Designing a minibinder against HxlR

The target is the HTH-type transcriptional activator HxlR from Bacillus subtilis.

Target sequence: MSRMDDKRFNCEKELTLAVIGGKWKMLILWHLGKEGTKRFNELKTLIPDITQKILVNQLRELEQDMIVHREVYPVVPPKVEYSLTPHGESLMPILEAMYEWGKGYMELIDIDKNVMKESL

Starting binder: DVNKIVEKKIKEFEKEIKGLPISEEHEKNFSKAKKVIKKASEEGKFKSIEDFEDAMQILYEIVIEIIEKANQ

Modelled complex:
Amino acid sequence: MSRMDDKRFNCEKELTLAVIGGKWKMLILWHLGKEGTKRFNELKTLIPDITQKILVNQLRELEQDMIVHREVYPVVPPKVEYSLTPHGESLMPILEAMYEWGKGYMELIDIDKNVMKESL
Amino acid sequence: DVNKIVEKKIKEFEKEIKGLPISEEHEKNFSKAKKVIKKASEEGKFKSIEDFEDAMQILYEIVIEIIEKANQ
Repeated sequence: MSRMDDKRFNCEKELTLAVIGGKWKMLILWHLGKEGTKRFNELKTLIPDITQKILVNQLRELEQDMIVHREVYPVVPPKVEYSLTPHGESLMPILEAMYEWGKGYMELIDIDKNVMKESL
Repeated sequence: DVNKIVEKKIKEFEKEIKGLPISEEHEKNFSKAKKVIKKASEEGKFKSIEDFEDAMQILYEIVIEIIEKANQ
């Protein structure tokens, strides 16, 4: 059953925001899309201030939404890797456009570039 | 010491689910994962922080499933 089945949306853009919105999901997707497959701790290290509990829940939602693939390898101790699905990869041009628009907007409103966190 | 850190994390997870209704399936899955992880730790098979974090994440997902079901 989809996470979206009990939600109401005014338009398709709200559905997109339900998939990628929030503080953390776009950062997760950006790293997976730009840098490729990651293990859990690698993602946790790349995203400052995210807790283990939050990252587990974000990844569970992205997997349920068919955006992220979780691969568990049959080794001891178990090895787990995260990557984008083809649907997840299709979001990358959208995220890139959002990034470019955000850069232009920073110039328009003349904000201090230090408000951006290090390293996306 | 890796063994002590693993034991501590397992006890923290057990504390989080203490007193909750736990299905036979979840109890079996948690017990199996716990045994595999303890054995791997005792045999020195955690070679990196990533190995450790992957193992802990697997246990924690079972904990989340138990908590979610208990809240339904």

All structures and binding outcomes here are computer predictions, with nothing measured in an experiment.

Q: What do Glu53Asp, Ala55Ser and Gln57Asn, all in the binder's third helix, do to the starting design?

A: Computed binding goes up, and this design becomes the template, the base for further mutations. Asp53 adds a hydrogen bond to target Asn41, and Ser55 grazes target Pro77 and Pro78. The shorter Asn57 stays against target Phe40 but hydrogen bonds to target Gln52 instead of Arg70 and Tyr82, while binder Glu61 picks up the bond to Tyr82. The rearranged polar network may fit better, though no single mutation can be credited.

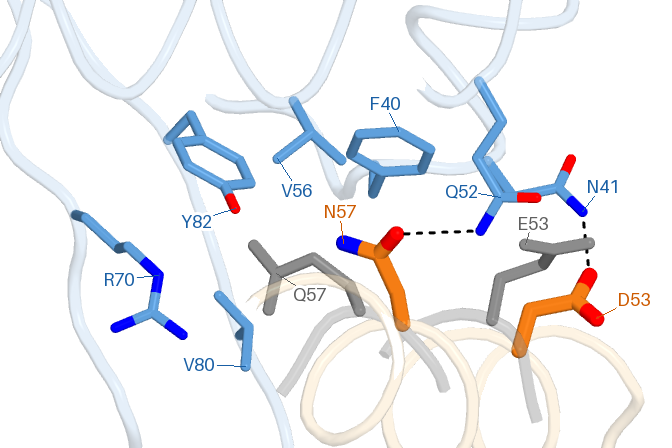
Gln57Asn and Glu53Asp near target Phe40, Asn41, Gln52 and Tyr82, with old side chains gray, new ones orange and target residues blue. The close-ups each come from a single predicted structure, whose polar contacts are dashed; the description keeps to bonds found in a majority of the models.

Q: How does the template respond to Glu16Gln, Glu50Asp and Tyr60Phe?

A: The step is predicted to be harmless but no improvement, so it is not kept. Binder position 16 stays off the interface, and Asp50 rests against target Arg39 as the glutamate did. Phe60 loses target Gln52 but still covers Lys53 and Val56, suggesting that the ring matters more than the hydroxyl.

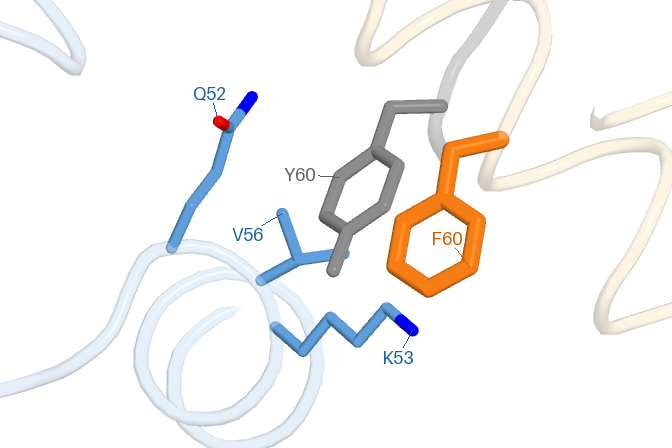
Tyr60Phe beside target Gln52, Lys53 and Val56.

Q: What comes of Ala33Asn in the second helix, with Glu50Asp and Asp51Glu in the third?

A: This design scores above the template and replaces it. Asp50 trades contact with target Arg39 for a hydrogen bond to Asn41, which binder Asp53 gives up. Glu51 stays on target Pro77 without the old salt bridge to Arg39, and Asn33 makes no lasting contact. Binder Val36 and Ile37 now meet target Pro78, and this nonpolar packing may contribute to the gain.

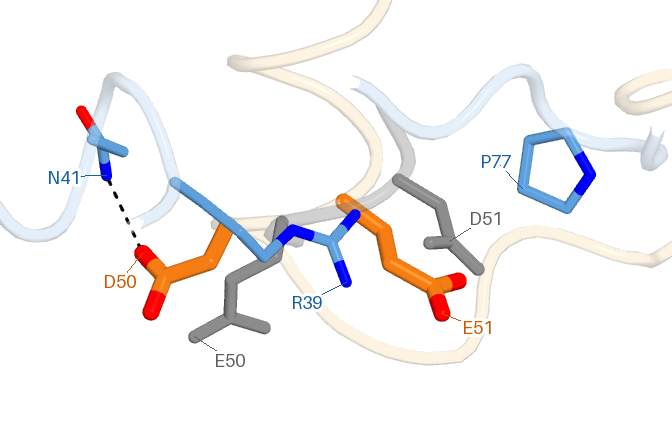
Asp51Glu and Glu50Asp with target Arg39, Asn41 and Pro77.

Q: What happens with Ile58Leu, Tyr60Phe and Ile64Asp along the third helix?

A: Computed binding holds level, and the template stays. Leu58 and Phe60 keep their predecessors' contacts. Asp64 exchanges packing against target Lys53 and Val56 for salt bridges to Lys53 and Arg60, while binder Glu68 switches its salt bridge from Arg60 to Lys53. Charge pairing may roughly repay the lost packing.

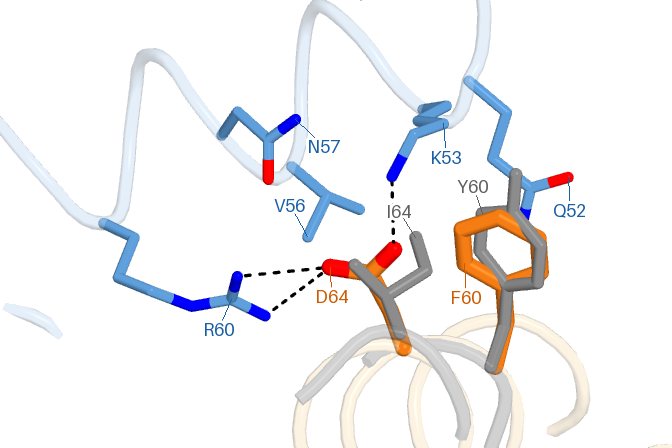
Tyr60Phe and Ile64Asp facing target Gln52, Lys53, Val56 and Arg60.

Q: How do Ala40Val, Lys45Phe and Ile64Met fare?

A: The design is predicted to bind far worse and is dropped. In the second helix, Ala40 sat against target Pro77, whereas Val40 only skims Val76 and Pro77. In the following loop, Phe45 loses the lysine's contact with target Val56's distant neighbor in the chain, Val76. Met64 moves onto target Arg60. Binder Val36 and Ile37 leave target Pro78, so added bulk may be displacing the second helix.

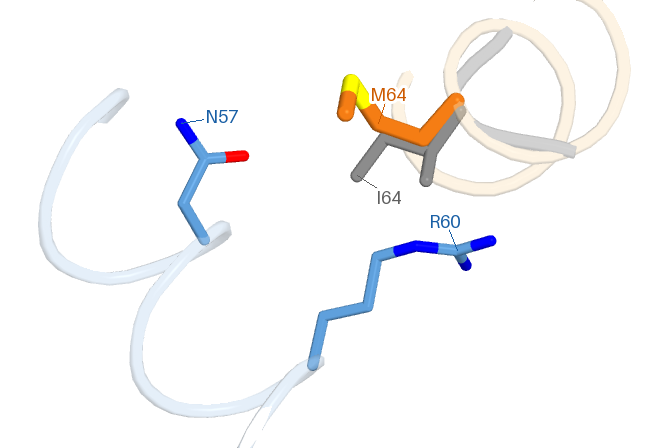
Ile64Met near target Asn57 and Arg60, with the old binder overlaid on the new pose.

Q: What is the effect of Glu51Ala, Glu65Asn and Glu68Gln?

A: Computed binding goes down sharply, leaving the template in place. Ala51 no longer reaches target Pro77, and the neutral amides at 65 and 68 offer target Arg60 hydrogen bonds in place of salt bridges. The binder shifts, and its second helix loses the target's prolines. Removing acids probably suits this positively charged surface poorly.

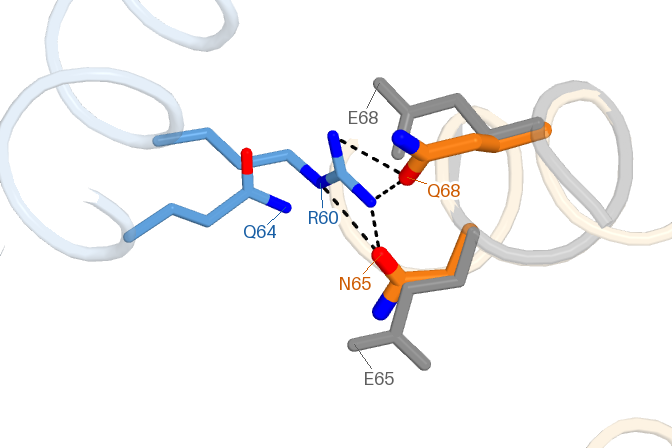
Glu68Gln and Glu65Asn near target Arg60 and Gln64, with the old binder overlaid on the new pose.

Q: What about Ile5Ala, Ile49Lys and Ile58Leu?

A: The design scores about even with the template and is not adopted. Position 5, in the binder's first helix, has no stable contact either way, and Lys49 only brushes target Asn41. Leu58 lies on target Pro78 and Val80 as isoleucine did, so this nonpolar patch seems to accept either shape.

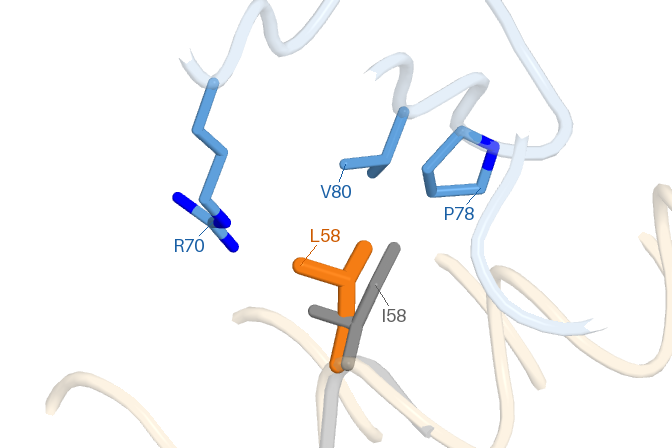
Ile58Leu among target Arg70, Pro78 and Val80.

Q: What follows from Asp54Glu, Asn57Trp and Glu61Trp in the middle of the third helix?

A: Together they are predicted to be very harmful and are discarded. Glu54 keeps the salt bridge to target Arg39. The tryptophans spread over more surface, but position 57 loses its hydrogen bond to target Gln52, and position 61 its salt bridge to target Arg70 and hydrogen bond to Tyr82. Extra packing apparently cannot replace these polar links.

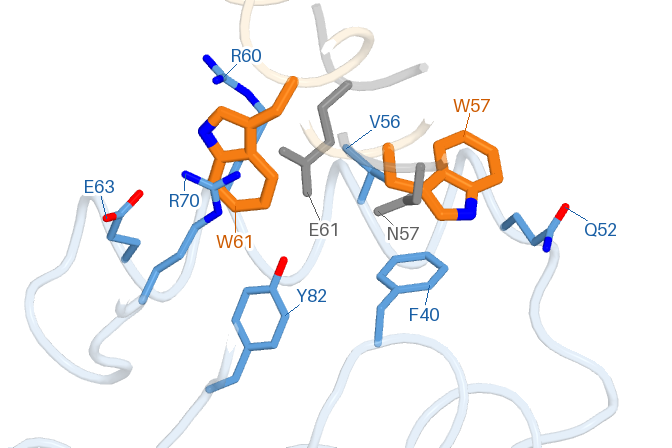
Glu61Trp and Asn57Trp against target Phe40, Gln52, Arg70 and Tyr82.

Q: How does the binder do with Lys45Leu, Ser55Val and Tyr60His?

A: It scores far below the template, which stands. The binder cannot be placed reliably, so there are no new contacts to explain the drop. In the template, Lys45 touches target Val56's fellow valine Val76, Ser55 sits against target Pro78, and Tyr60 covers target Gln52, Lys53 and Val56. Branched valine may crowd the proline, or the smaller, more polar histidine may cover its patch poorly.

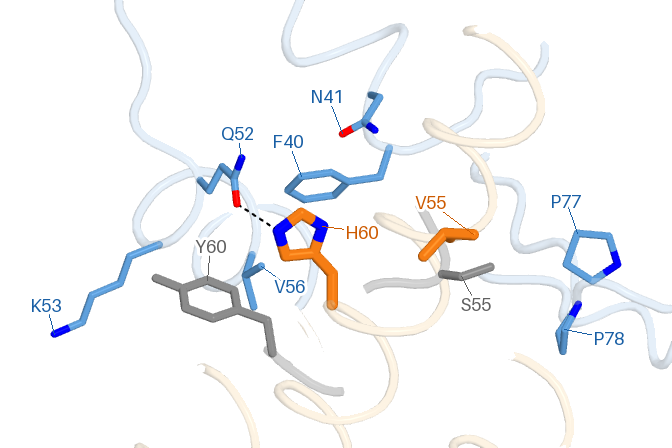
Tyr60His and Ser55Val with target Gln52, Lys53, Val56 and Pro78.

Q: What do Asp53Arg, Glu61Asp and Glu68Thr bring?

A: Computed binding goes far down, and none is kept. No trustworthy arrangement emerges, so only the old contacts offer clues. Asp61 may be too short to reach target Arg70 and Tyr82, Thr68 cannot form a salt bridge with target Arg60, and Arg53 adds positive charge opposite an already basic surface.

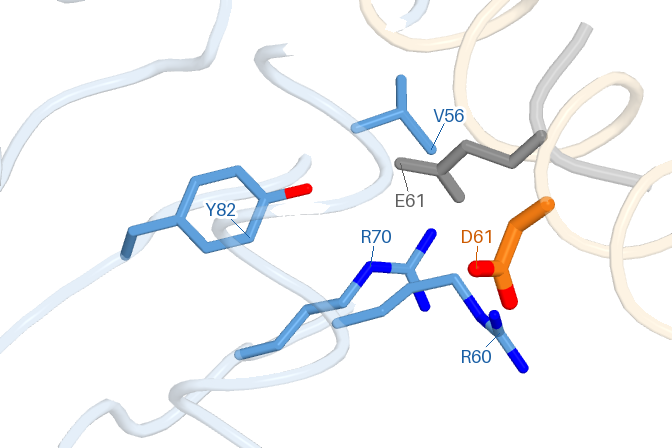
Glu61Asp amid target Val56, Arg60, Arg70 and Tyr82.

Q: Where do Ala40Val, Lys45Met and Asp50Thr lead?

A: The result is predicted to bind much worse and is set aside. Val40 still meets target Pro77, but Met45 loses target Val76, and Thr50 touches target Arg39 and Asn41 without the aspartate's hydrogen bond. Binder Val36 and Ile37 again leave target Pro78. Both steps containing Ala40Val fare badly, but both also replace Lys45, so the blame cannot be separated.

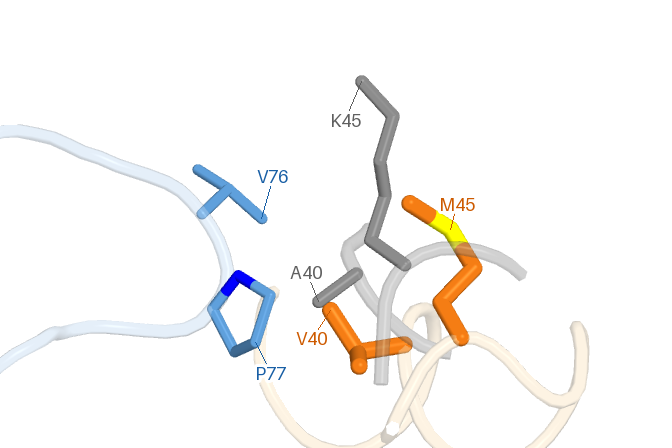
Ala40Val and Lys45Met beside target Val76 and Pro77.

Q: How do Val36Leu, Glu51Asp and Ile58Leu compare with the template?

A: They are predicted to be harmless, with no gain to carry forward. Leu36 loses target Pro78 and only grazes Val76, Asp51 regains the salt bridge to target Arg39, and Leu58 preserves the packing on target Pro78 and Val80. Gains and losses may cancel.

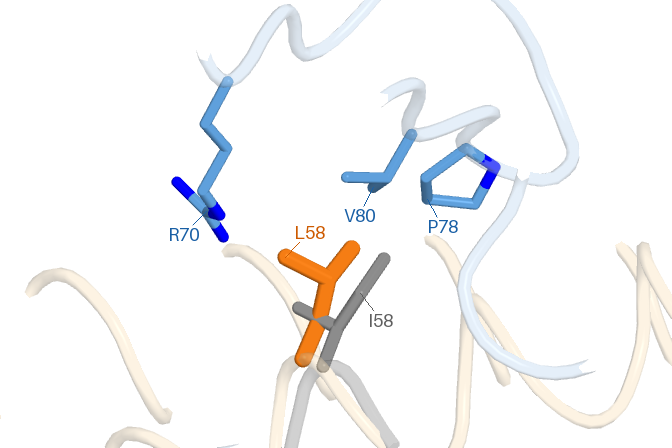
Ile58Leu next to target Arg70, Pro78 and Val80.

Q: What results from Asp54Tyr, Ile58Tyr and Glu68Ser?

A: The design scores far below the template and is rejected. Its position on the target is too uncertain to read contacts from. The mutations remove acids that paired with target Arg39 and Arg60, and put a large ring where Ile58 fitted against target Pro78 and Val80. Lost charge and crowding are both plausible causes.

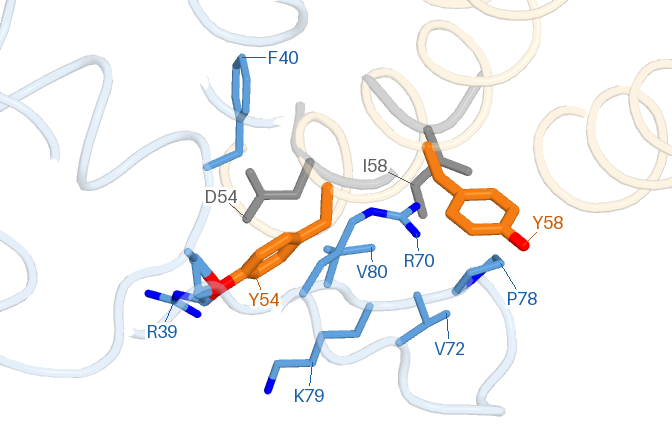
Asp54Tyr and Ile58Tyr near target Arg39, Pro78 and Val80.

Q: What if the template takes Ala40Leu, Asp50Leu and Glu61Tyr?

A: Computed binding goes down steeply, so the template is unchanged. Leu40 touches target Val76 and Pro77, while Leu50 lacks the hydrogen bond to target Asn41. Tyr61 hydrogen bonds to target Arg60 and Glu63 but forfeits the Arg70 salt bridge and the Tyr82 bond. The binder shifts and its Val36 and Ile37 lose target Pro78, perhaps to make room for the larger side chains.

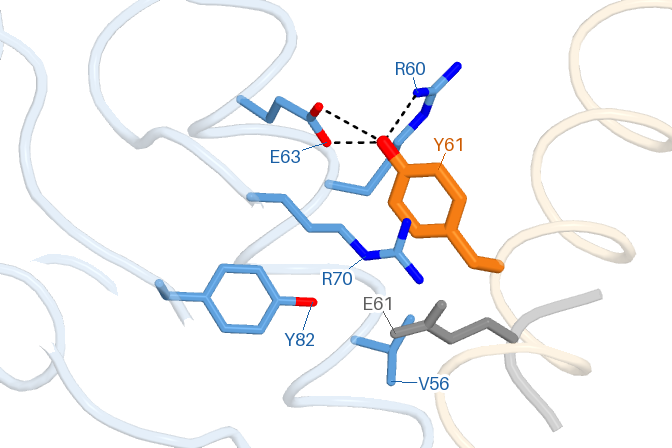
Glu61Tyr with target Arg60, Glu63, Arg70 and Tyr82.

Q: What do Glu27Leu and Lys39Ile in the second helix do alongside Ile64Asp?

A: The step is predicted to be slightly helpful and gives the new template. Leu27 is off the interface, and Ile39 only brushes target Val76, as the lysine did. Asp64 again forms salt bridges with target Lys53 and Arg60, and binder Glu68 pairs with Lys53. Matching charges may help, but Ile64Asp also appeared in a neutral step, so the contacts do not fully explain this small gain.

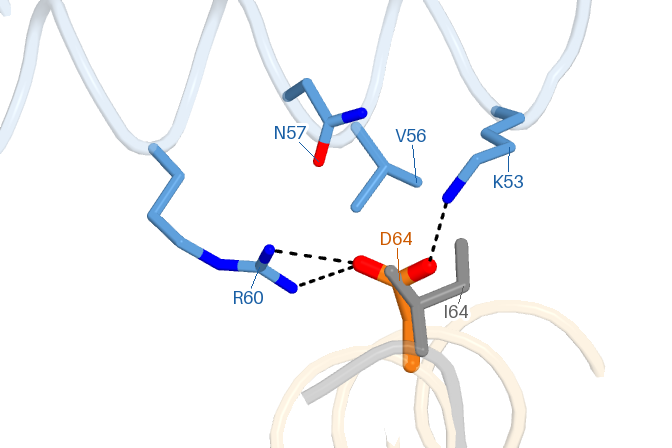
Ile64Asp facing target Lys53, Val56, Asn57 and Arg60.

Q: How does this template respond to Glu61Tyr, Asp64Tyr and Glu68Thr?

A: The design is predicted to bind far worse and is not kept. Tyr61 lies against target Val56, Arg60 and Arg70, Tyr64 against target Asn57 and Arg60, and Thr68 hardly reaches the target. The salt bridges these positions made to target Arg70, Arg60 and Lys53 are gone, again suggesting that rings are poor substitutes for acids here.

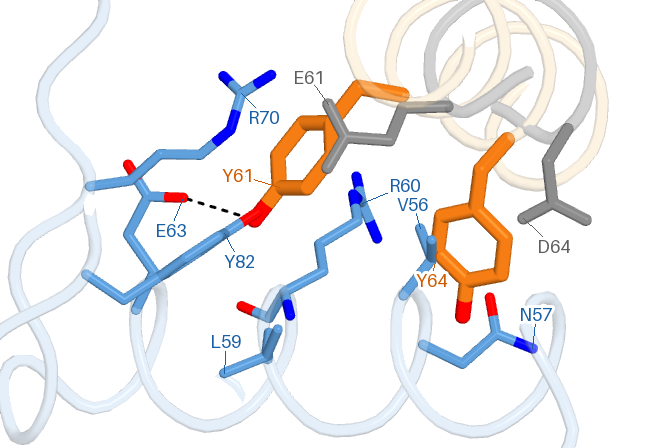
Glu61Tyr and Asp64Tyr among target Val56, Asn57, Arg60 and Arg70.

Q: What happens with Ser55Phe, Ile58Leu and Tyr60Ala?

A: The combination is predicted to be very harmful, and the template stays. No dependable placement is found, so any explanation is tentative. Ile58Leu was tolerated in other steps, which points toward its companions: Phe55 may collide with target Pro78, and Ala60 removes the ring that covered target Gln52, Lys53 and Val56.

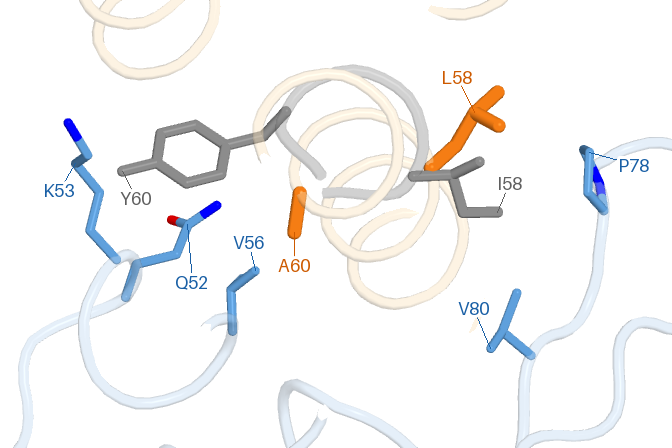
Tyr60Ala and Ile58Leu with target Gln52, Lys53, Val56, Pro78 and Val80.

Q: Which design comes out best?

A: It carries Glu27Leu, Ala33Asn, Lys39Ile, Glu50Asp, Asp51Glu, Glu53Asp, Ala55Ser, Gln57Asn and Ile64Asp. It is predicted to bind far better than the starting design, with a confidently modelled interface.

Final binder: DVNKIVEKKIKEFEKEIKGLPISEEHLKNFSKNKKVIKIASEEGKFKSIDEFDDSMNILYEIVDEIIEKANQ

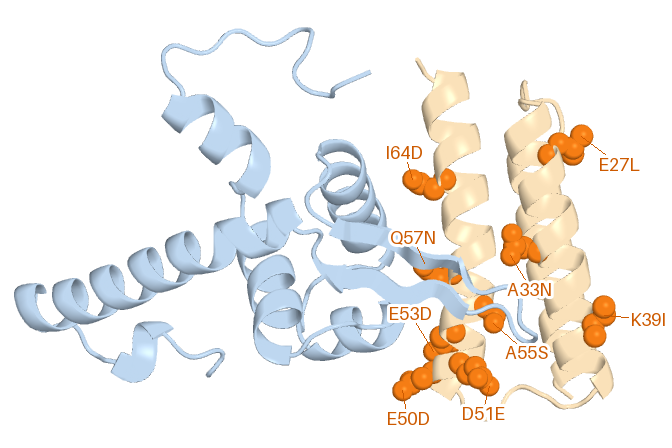
The final complex, with the target pale blue, the binder pale orange and side chains that differ from the start as orange spheres.

Q: What does this target want from a binder?

A: The predictions favor an acidic third helix facing the target's basic residues. Binder Glu61 links target Arg70 and Tyr82, and acids at 64, 65 and 68 face target Lys53 and Arg60, although isoleucine also serves at 64. Binder Asp50, Glu51 and Asp54 engage target Arg39 and Asn41, with Glu51 forming a salt bridge to Arg39 in the final model. A compact amide at 57 reaches target Phe40 and Gln52.

For packing, they favor tyrosine or phenylalanine at 60 over target Lys53 and Val56, and isoleucine or leucine at 58 on target Pro78 and Val80. Binder Val36, Ile37 and Phe46, with the small Ala40 and Ser55, cradle the target loop from Val76 to Pro78.

They disfavor bulk at 40 and 55, hydrophobic replacements for Lys45, large rings at 54, 57, 58 or 61, and stripping acids from the third helix. Because the mutations came in groups, these are patterns across steps rather than isolated effects.